Mutating a nanobody against a Bacillus thioredoxin domain

The target, a thioredoxin domain-containing protein from the Bacillus cereus group (possibly one domain of it): MKVMKFYQTPCTPCNMLVDTMSRLGVTADEEYNVKEEKGMEMAGEFGVVKTPVLILLDDTGAEVQRYQGVGQSKVTEIFTKRGLL

The starting nanobody: QVQLVESGGGLVQAGGSLRLSCAASGRTVTIYSIGWFRQAPGKERDIVAAIRLRRGSTYYADSVKGRFTISRDNAKNTVYLQMNSLKPEDTAVYYCNAVYGYYGSFDLKESWGQGTQVTVSS

Predicted complex (target, then binder):
Amino acid sequence: MKVMKFYQTPCTPCNMLVDTMSRLGVTADEEYNVKEEKGMEMAGEFGVVKTPVLILLDDTGAEVQRYQGVGQSKVTEIFTKRGLL
Amino acid sequence: QVQLVESGGGLVQAGGSLRLSCAASGRTVTIYSIGWFRQAPGKERDIVAAIRLRRGSTYYADSVKGRFTISRDNAKNTVYLQMNSLKPEDTAVYYCNAVYGYYGSFDLKESWGQGTQVTVSS
Repeated sequence: MKVMKFYQTPCTPCNMLVDTMSRLGVTADEEYNVKEEKGMEMAGEFGVVKTPVLILLDDTGAEVQRYQGVGQSKVTEIFTKRGLL
Repeated sequence: QVQLVESGGGLVQAGGSLRLSCAASGRTVTIYSIGWFRQAPGKERDIVAAIRLRRGSTYYADSVKGRFTISRDNAKNTVYLQMNSLKPEDTAVYYCNAVYGYYGSFDLKESWGQGTQVTVSS
């Protein structure tokens, strides 16, 4: 499984998500700044128009779960399924 | 701006099939993904299926896997949702959605169709 994080700068809720993930001791497998060419393409493909977003993929690349927000409960749930918590 | 026109909704008995169409048009844009969402009365709008146009991959909500198929007709610039084995709980307004960008911009845009009613009777 793999976690993608979509973010941008400046972005107050993106910074809150960074803080939450740091407290939990987790990092995303891939990170995409949606204000850069590659990140915009990936965000457009995955339908991400607001940030921050976490997307959990299975080993085939199929989407299992996504969360737009900064709440510790959902972040914990996603990274537990990923196997990092 | 991308314009989206849905068609194919209607009334059908449980176990039946419908095919929804979404015709997309727009000048000087890159369309990254097209998806179908649905909203039942009193509920949030939920994703049903999506196709990622550059990657070619698809996404399906668990509730529709194995029954619904999203596909694209590049010649007609149209995306379809084939809905088989319909259940009363599939009753909703179905919306087409496109995520796109203008050439030279880093701002993603979103367009929605007007919606098409799907009613599945028992």

The site centered on a helical stretch of the target, where the acidic Glu37, Glu41 and Glu45 lay among Met40, Ala43, Gly44 and Phe46. Loops on either side supplied Lys35, Glu36, Gly47 and Val49, while Glu63 and Arg66 lay farther along the chain. Residues are numbered sequentially along each chain, not by an antibody scheme.

All structures and binding outcomes here are computational predictions, not measured results. Each round mutated the best design so far, called the parent, and was compared with it.

Round 1. R52E reversed a charge in the nanobody's CDR2. Arg52 had rested against the target's Glu45 and Phe46 and formed a salt bridge with Glu63, close to the like-charged Arg66. The calculation disfavored the mutation. The variant had no reliable pose, but placing a carboxylate near two target glutamates plausibly caused repulsion.

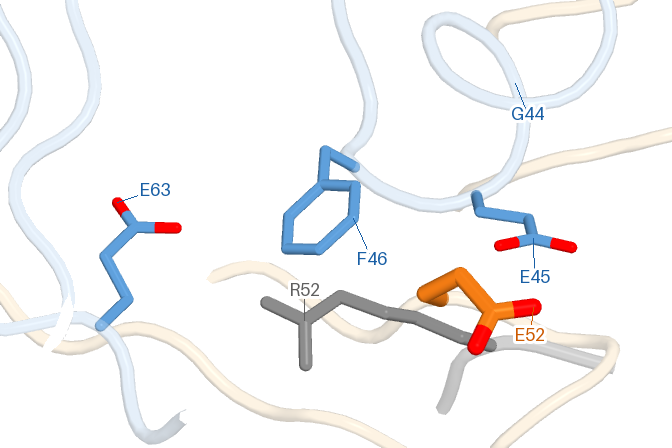
R52E beside Gly44, Glu45, Phe46 and Glu63, with the old side chain in gray, the new one in orange and target residues in blue. Dashes in these pictures mark polar contacts in a single prediction; the text goes by what most predictions agree on, which may be fewer bonds.

Round 2. S33R/L108A enlarged one residue and trimmed another. Ser33, in CDR1, had touched the target's Glu45 and hydrogen-bonded to the Gly44 backbone, while Leu108, in CDR3, had covered Met40, Ala43 and Gly44. Predicted affinity decreased, and the model could not settle on a binding mode. Arginine may have been too long, or alanine too short to cover the helix; the pair did not separate these possibilities.

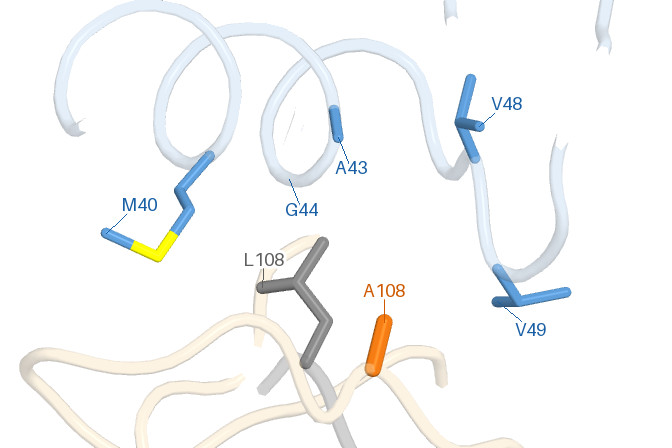
L108A near the target's Met40, Ala43, Gly44 and Val49.

Round 3. V99E/D107Y changed two CDR3 residues. Val99 had sat against the target's Gly44, Gly47 and Val49, and Asp107 had formed a salt bridge with Lys35. This pair was disfavored by the calculation and could not be placed with confidence. Either mutation could have been responsible, since one brought charge to a nonpolar contact and the other removed an ion pair.

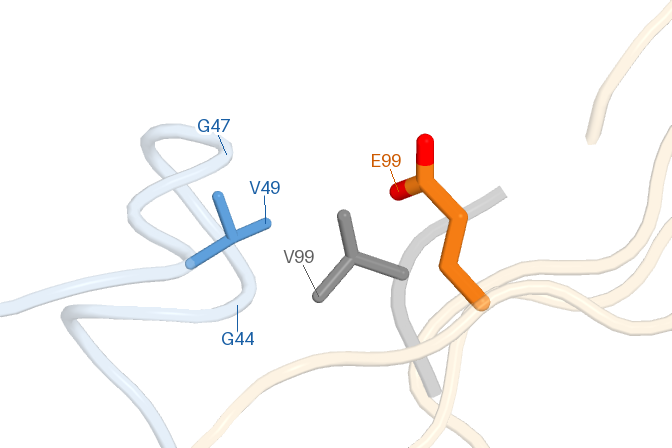
V99E with the target's Gly44, Gly47 and Val49.

Round 4. L108T put a shorter, partly polar side chain in place of the leucine lying over the target's Met40, Ala43 and Gly44. Predicted affinity decreased. No dependable pose emerged, but this single mutation suggested that leucine's reach and hydrocarbon surface mattered. Alanine and glycine leave a low spot on a helix that a partner's side chain can fill.

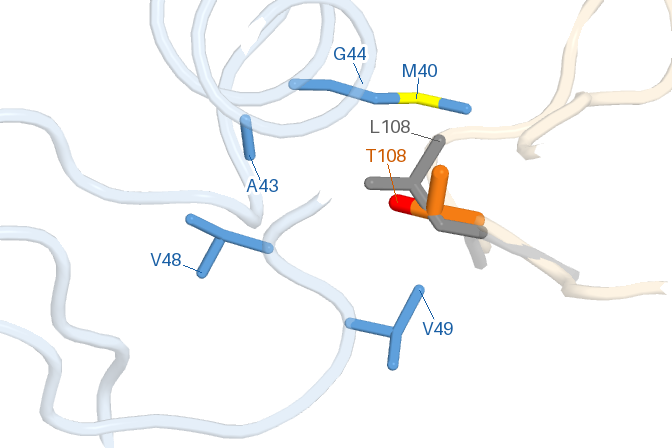
L108T laid onto the parent's pose, near the target's Met40, Ala43 and Gly44.

Round 5. Y32S removed the CDR1 ring that had leaned on the target's Glu41 and Gly44. The variant was disfavored by the calculation, and its position on the target was uncertain. Serine kept a hydroxyl but probably could not replace the broad surface that tyrosine laid against the helix.

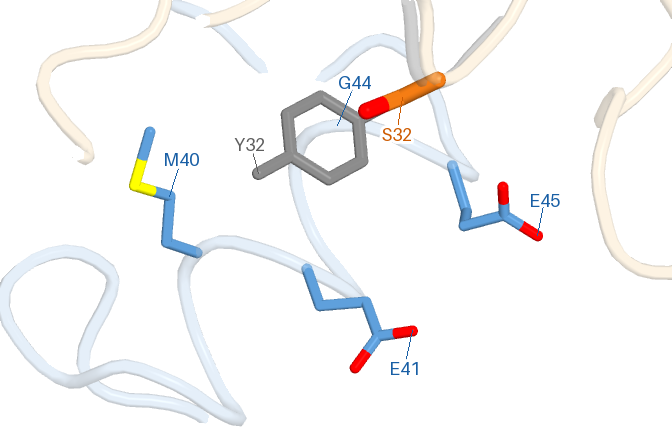
Y32S superposed on the parent's pose, with the target's Met40, Glu41, Gly44 and Glu45.

Round 6. Y32M/L108F swapped a ring for a flexible chain where Tyr32 had met the target's Glu41 and Gly44, and added a ring where Leu108 had met Met40, Ala43 and Gly44. Predicted affinity went down, again without a trustworthy pose. Both newcomers were hydrophobic, which hinted that shape also mattered at one or both positions.

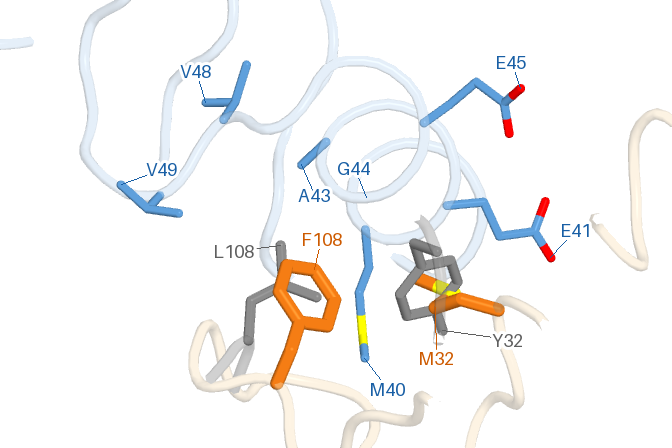
Y32M/L108F around the target's Met40, Glu41, Ala43 and Gly44.

Round 7. S33H replaced the serine that had touched the target's Glu45 and hydrogen-bonded to the Gly44 backbone. The calculation favored it. His33 gave up that bond but lay against Glu45, Phe46 and Gly47, and the nanobody's Tyr32 gained contact with Met40. The compact ring probably covered the end of the helix better than serine could. This variant became the parent.

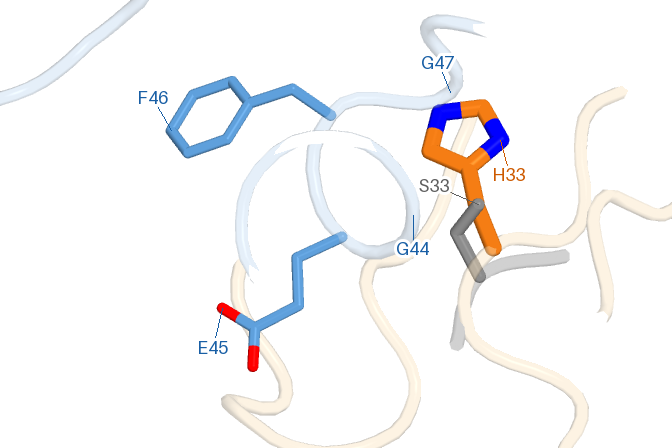
S33H beside the target's Gly44, Glu45, Phe46 and Gly47.

Round 8. F106L exchanged a CDR3 phenylalanine, which had spanned the target's Lys35, Glu36, Glu37 and Met40, for a smaller hydrophobic residue. Predicted affinity increased. Leu106 touched only Glu37 and Met40, so the contacts alone did not explain the gain. Leucine may simply have fitted more easily beside the methionine. The mutation was carried forward along with S33H.

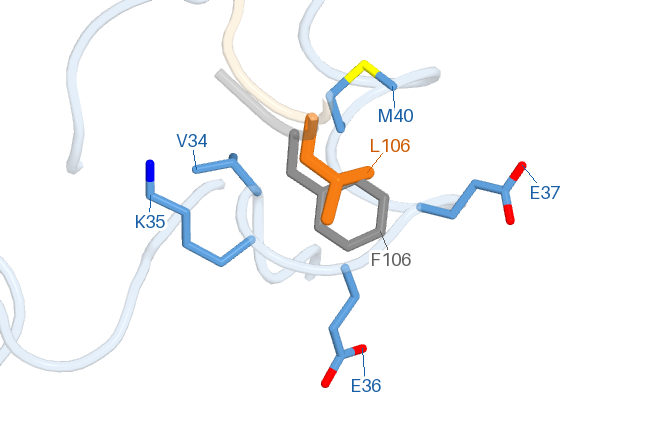
F106L near the target's Lys35, Glu36, Glu37 and Met40.

Round 9. H33S restored the original serine in place of the histidine resting on the target's Glu45, Phe46 and Gly47. The reversal was disfavored by the calculation. Ser33 recovered its hydrogen bond to Gly44, the nanobody's Arg54 gained a backbone hydrogen bond to Glu45, and its Val99 touched Gly44 again. However, position 33 no longer reached Phe46 or Gly47, and the nanobody's Arg55 lost a salt bridge with Glu45. Those losses apparently outweighed the restored bonds, so His33 stayed.

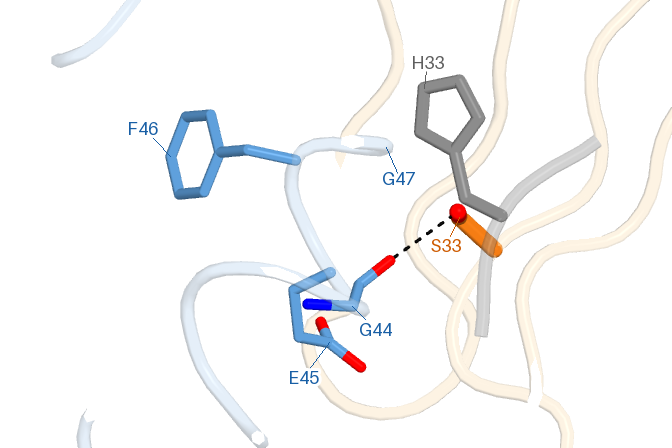
H33S with the target's Gly44, Glu45, Phe46 and Gly47.

Round 10. L106R introduced a positive charge where leucine had contacted the target's Glu37 and Met40. Predicted affinity decreased. Arg106 lay against Glu36 and Glu37 without forming a salt bridge, and it left Met40. Both phenylalanine and leucine had reached that methionine, suggesting that the nonpolar contact was worth more than mere proximity to opposite charges.

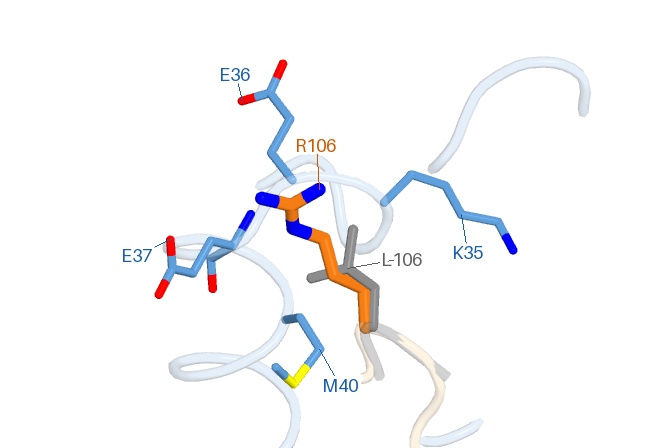
L106R among the target's Lys35, Glu36, Glu37 and Met40.

Round 11. V99Y put a large aromatic residue where valine had touched the target's Gly47 and Val49. The calculation strongly disfavored it and gave no convincing pose. A likely reason was crowding: glycine lets a partner approach the backbone closely, and a space that suited valine may have had no room for tyrosine.

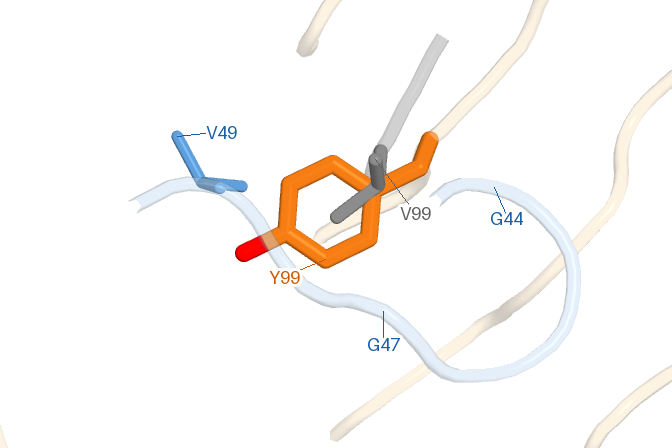
V99Y next to the target's Gly44, Gly47 and Val49.

Round 12. R52W/D107Q replaced two charged residues. Arg52 had contacted the target's Glu45 and Phe46 and paired with Glu63 near Arg66, while Asp107 had paired with Lys35. Predicted affinity decreased sharply, and the binding mode was unresolved. Neither newcomer could form a salt bridge, and tryptophan added bulk, but the loss could not be assigned to either mutation.

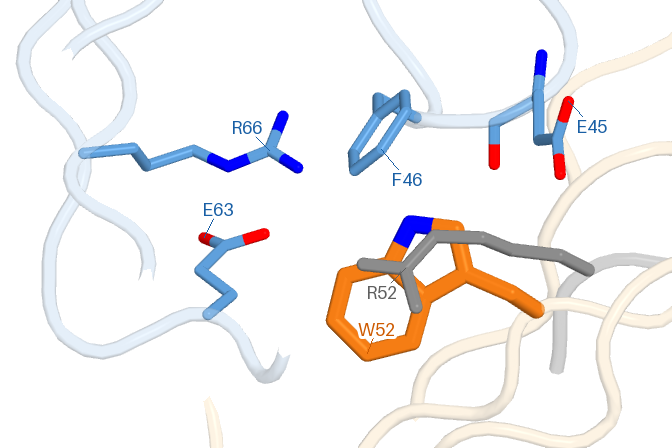
R52W near the target's Glu45, Phe46, Glu63 and Arg66.

Round 13. L106F/L108H placed rings at both CDR3 leucines, the first of which had touched the target's Glu37 and Met40, and the second Met40, Ala43 and Gly44. The pair was strongly disfavored by the calculation, with no clear pose. Phe106 had been compatible with a defined interface earlier, so suspicion fell more on the polar His108, although it was not tested alone.

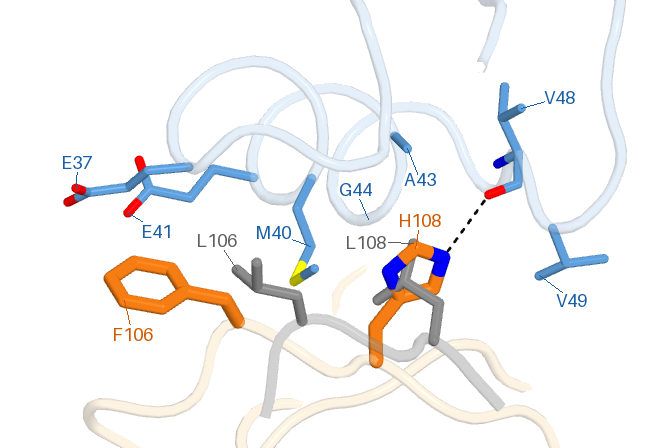
L106F/L108H around the target's Glu37, Met40, Ala43 and Gly44.

Round 14. Y59N/L108N substituted asparagine for Tyr59, which had rested on the target's Glu63 from CDR2, and for Leu108 over Met40, Ala43 and Gly44. Predicted affinity decreased. Asn59 hydrogen-bonded to the Glu63 backbone and Asn108 to the Met40 backbone, but position 108 lost Ala43 and Gly44. That loss may have been the cause, consistent with L108T. New hydrogen bonds at an exposed surface often earn little, because they replace bonds to water.

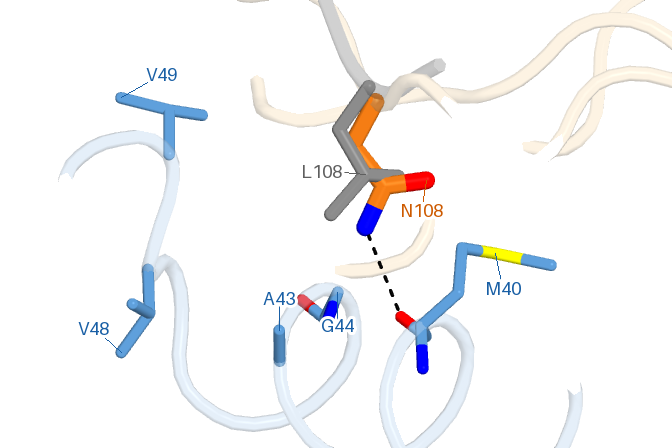
L108N by the target's Met40, Ala43 and Gly44.

Round 15. H33Y/V99H enlarged two residues that shared the target's Gly47, with His33 also touching Glu45 and Phe46, and Val99 touching Val49. A large decrease in predicted affinity followed, and the model could not dock the variant reliably. Crowding near Gly47 would fit the V99Y result, though either ring might have been responsible.

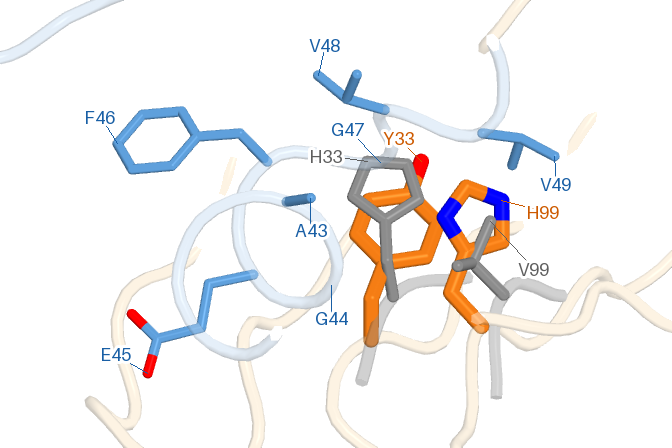
H33Y/V99H along the target's Gly44, Glu45, Phe46, Gly47 and Val49.

Round 16. Y59F removed the hydroxyl from the tyrosine lying against the target's Glu63. Predicted affinity was essentially unchanged. Phe59 kept the same contact, implying that the hydroxyl had contributed little. The parent retained its tyrosine.

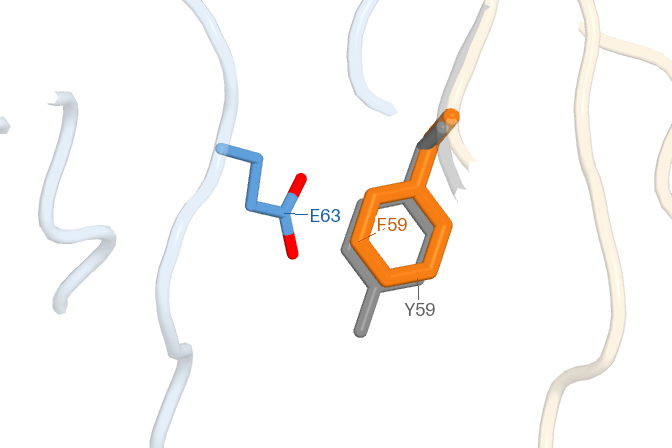
Y59F against the target's Glu63.

Round 17. Y32T/Y59H changed two tyrosines. In this parent, Tyr32 had contacted the target's Met40, Gly44 and Glu45, and Tyr59 had contacted Glu63. The calculation strongly disfavored the variant and left its placement in doubt. Losing the ring at position 32 was a plausible cause, given Y32S, but a contribution from His59 could not be excluded.

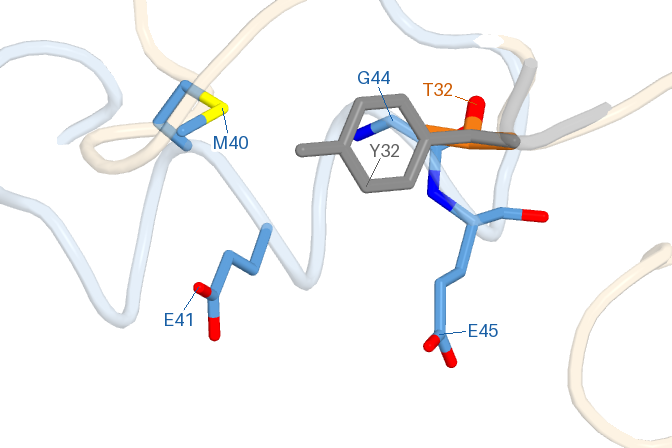
Y32T overlaid on the parent's pose, near the target's Met40, Glu41, Gly44 and Glu45.

Round 18. R52G/Y59R removed one CDR2 arginine and added another. Arg52 had touched the target's Glu45 and Phe46 and paired with Glu63 near Arg66, while Tyr59 had rested on Glu63. Predicted affinity increased greatly, making this the new parent. Arg59 took over the Glu63 salt bridge, though it too lay close to Arg66, and Gly52 only grazed Glu45. The backbones of the nanobody's Arg54, Gly56 and Ser57 gained hydrogen bonds to Glu45, while its His33 lost side-chain packing against that residue and its Arg55 lost the salt bridge to it. Glycine may have let the loop close around Glu45 while Arg59 preserved the charge pairing, but neither mutation was tested alone.

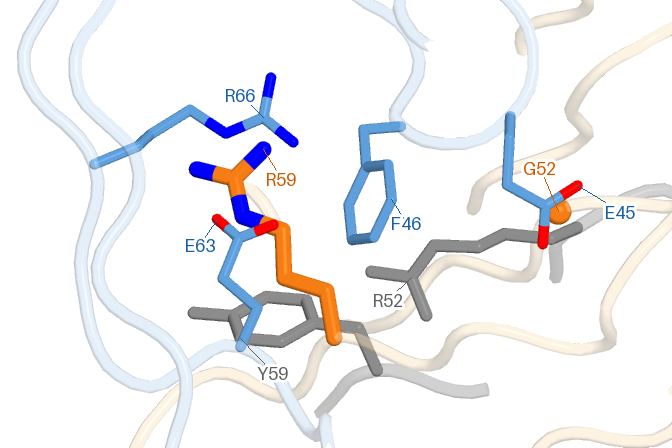
R52G/Y59R with the target's Glu45, Phe46, Glu63 and Arg66.

Round 19. Y32P put proline in place of the tyrosine that had covered the target's Met40, Glu41 and Gly44. It was strongly disfavored by the calculation, and no credible pose was found. As with the other replacements here, the aromatic surface was lost, and proline may also have distorted CDR1.

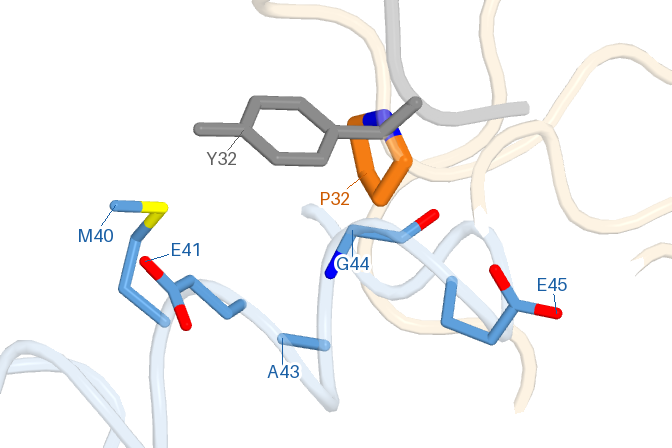
Y32P placed on the parent's pose, beside the target's Met40, Glu41 and Gly44.

The best design overall came from round 18 and carried S33H/R52G/Y59R/F106L. Its predicted affinity was far higher than that of the starting nanobody, and its interface was modelled with confidence.

Its sequence: QVQLVESGGGLVQAGGSLRLSCAASGRTVTIYHIGWFRQAPGKERDIVAAIGLRRGSTRYADSVKGRFTISRDNAKNTVYLQMNSLKPEDTAVYYCNAVYGYYGSLDLKESWGQGTQVTVSS

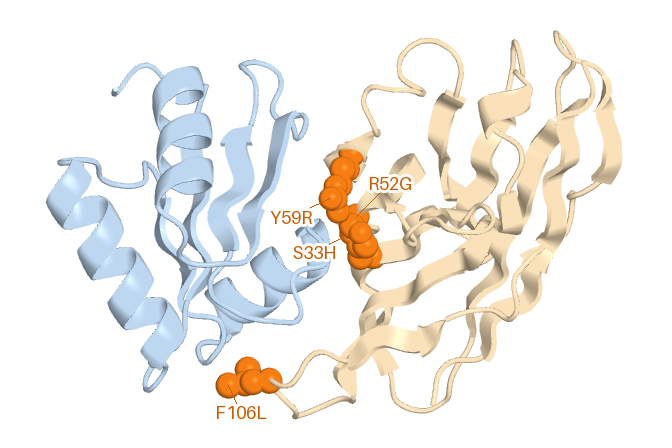
The final complex, with the target in pale blue, the nanobody in pale orange and side chains that differ from the start as orange spheres.

For this target, the predictions favored closely fitted side chains over the helix and the loop after it. The nanobody's Tyr32 supplied an aromatic surface over Met40, Glu41 and Gly44, and its Leu108 a branched hydrophobic one over Met40, Ala43 and Gly44. Leucine at position 106, beside Met40, was preferred to phenylalanine or arginine. Small, nonpolar Val99 suited the target's Gly47 and Val49. Histidine was preferred to serine at position 33, and in the final model it touched Phe46 and Gly47 and hydrogen-bonded to the Glu45 and Gly47 backbones.

Around that core, the favored design wrapped the backbone of CDR2 residues 54 to 57 around the target's Glu45, with glycine at position 52 and arginine at 59 adopted as a pair. Salt bridges joined the nanobody's Arg54 to Glu41, Arg59 to Glu63 and Asp107 to Lys35, though the value of each was never isolated. The predictions argued against an acid at position 52, bulk at 99, loss of the tyrosine at 32, and trading nonpolar contact at 106 or 108 for charge or polarity.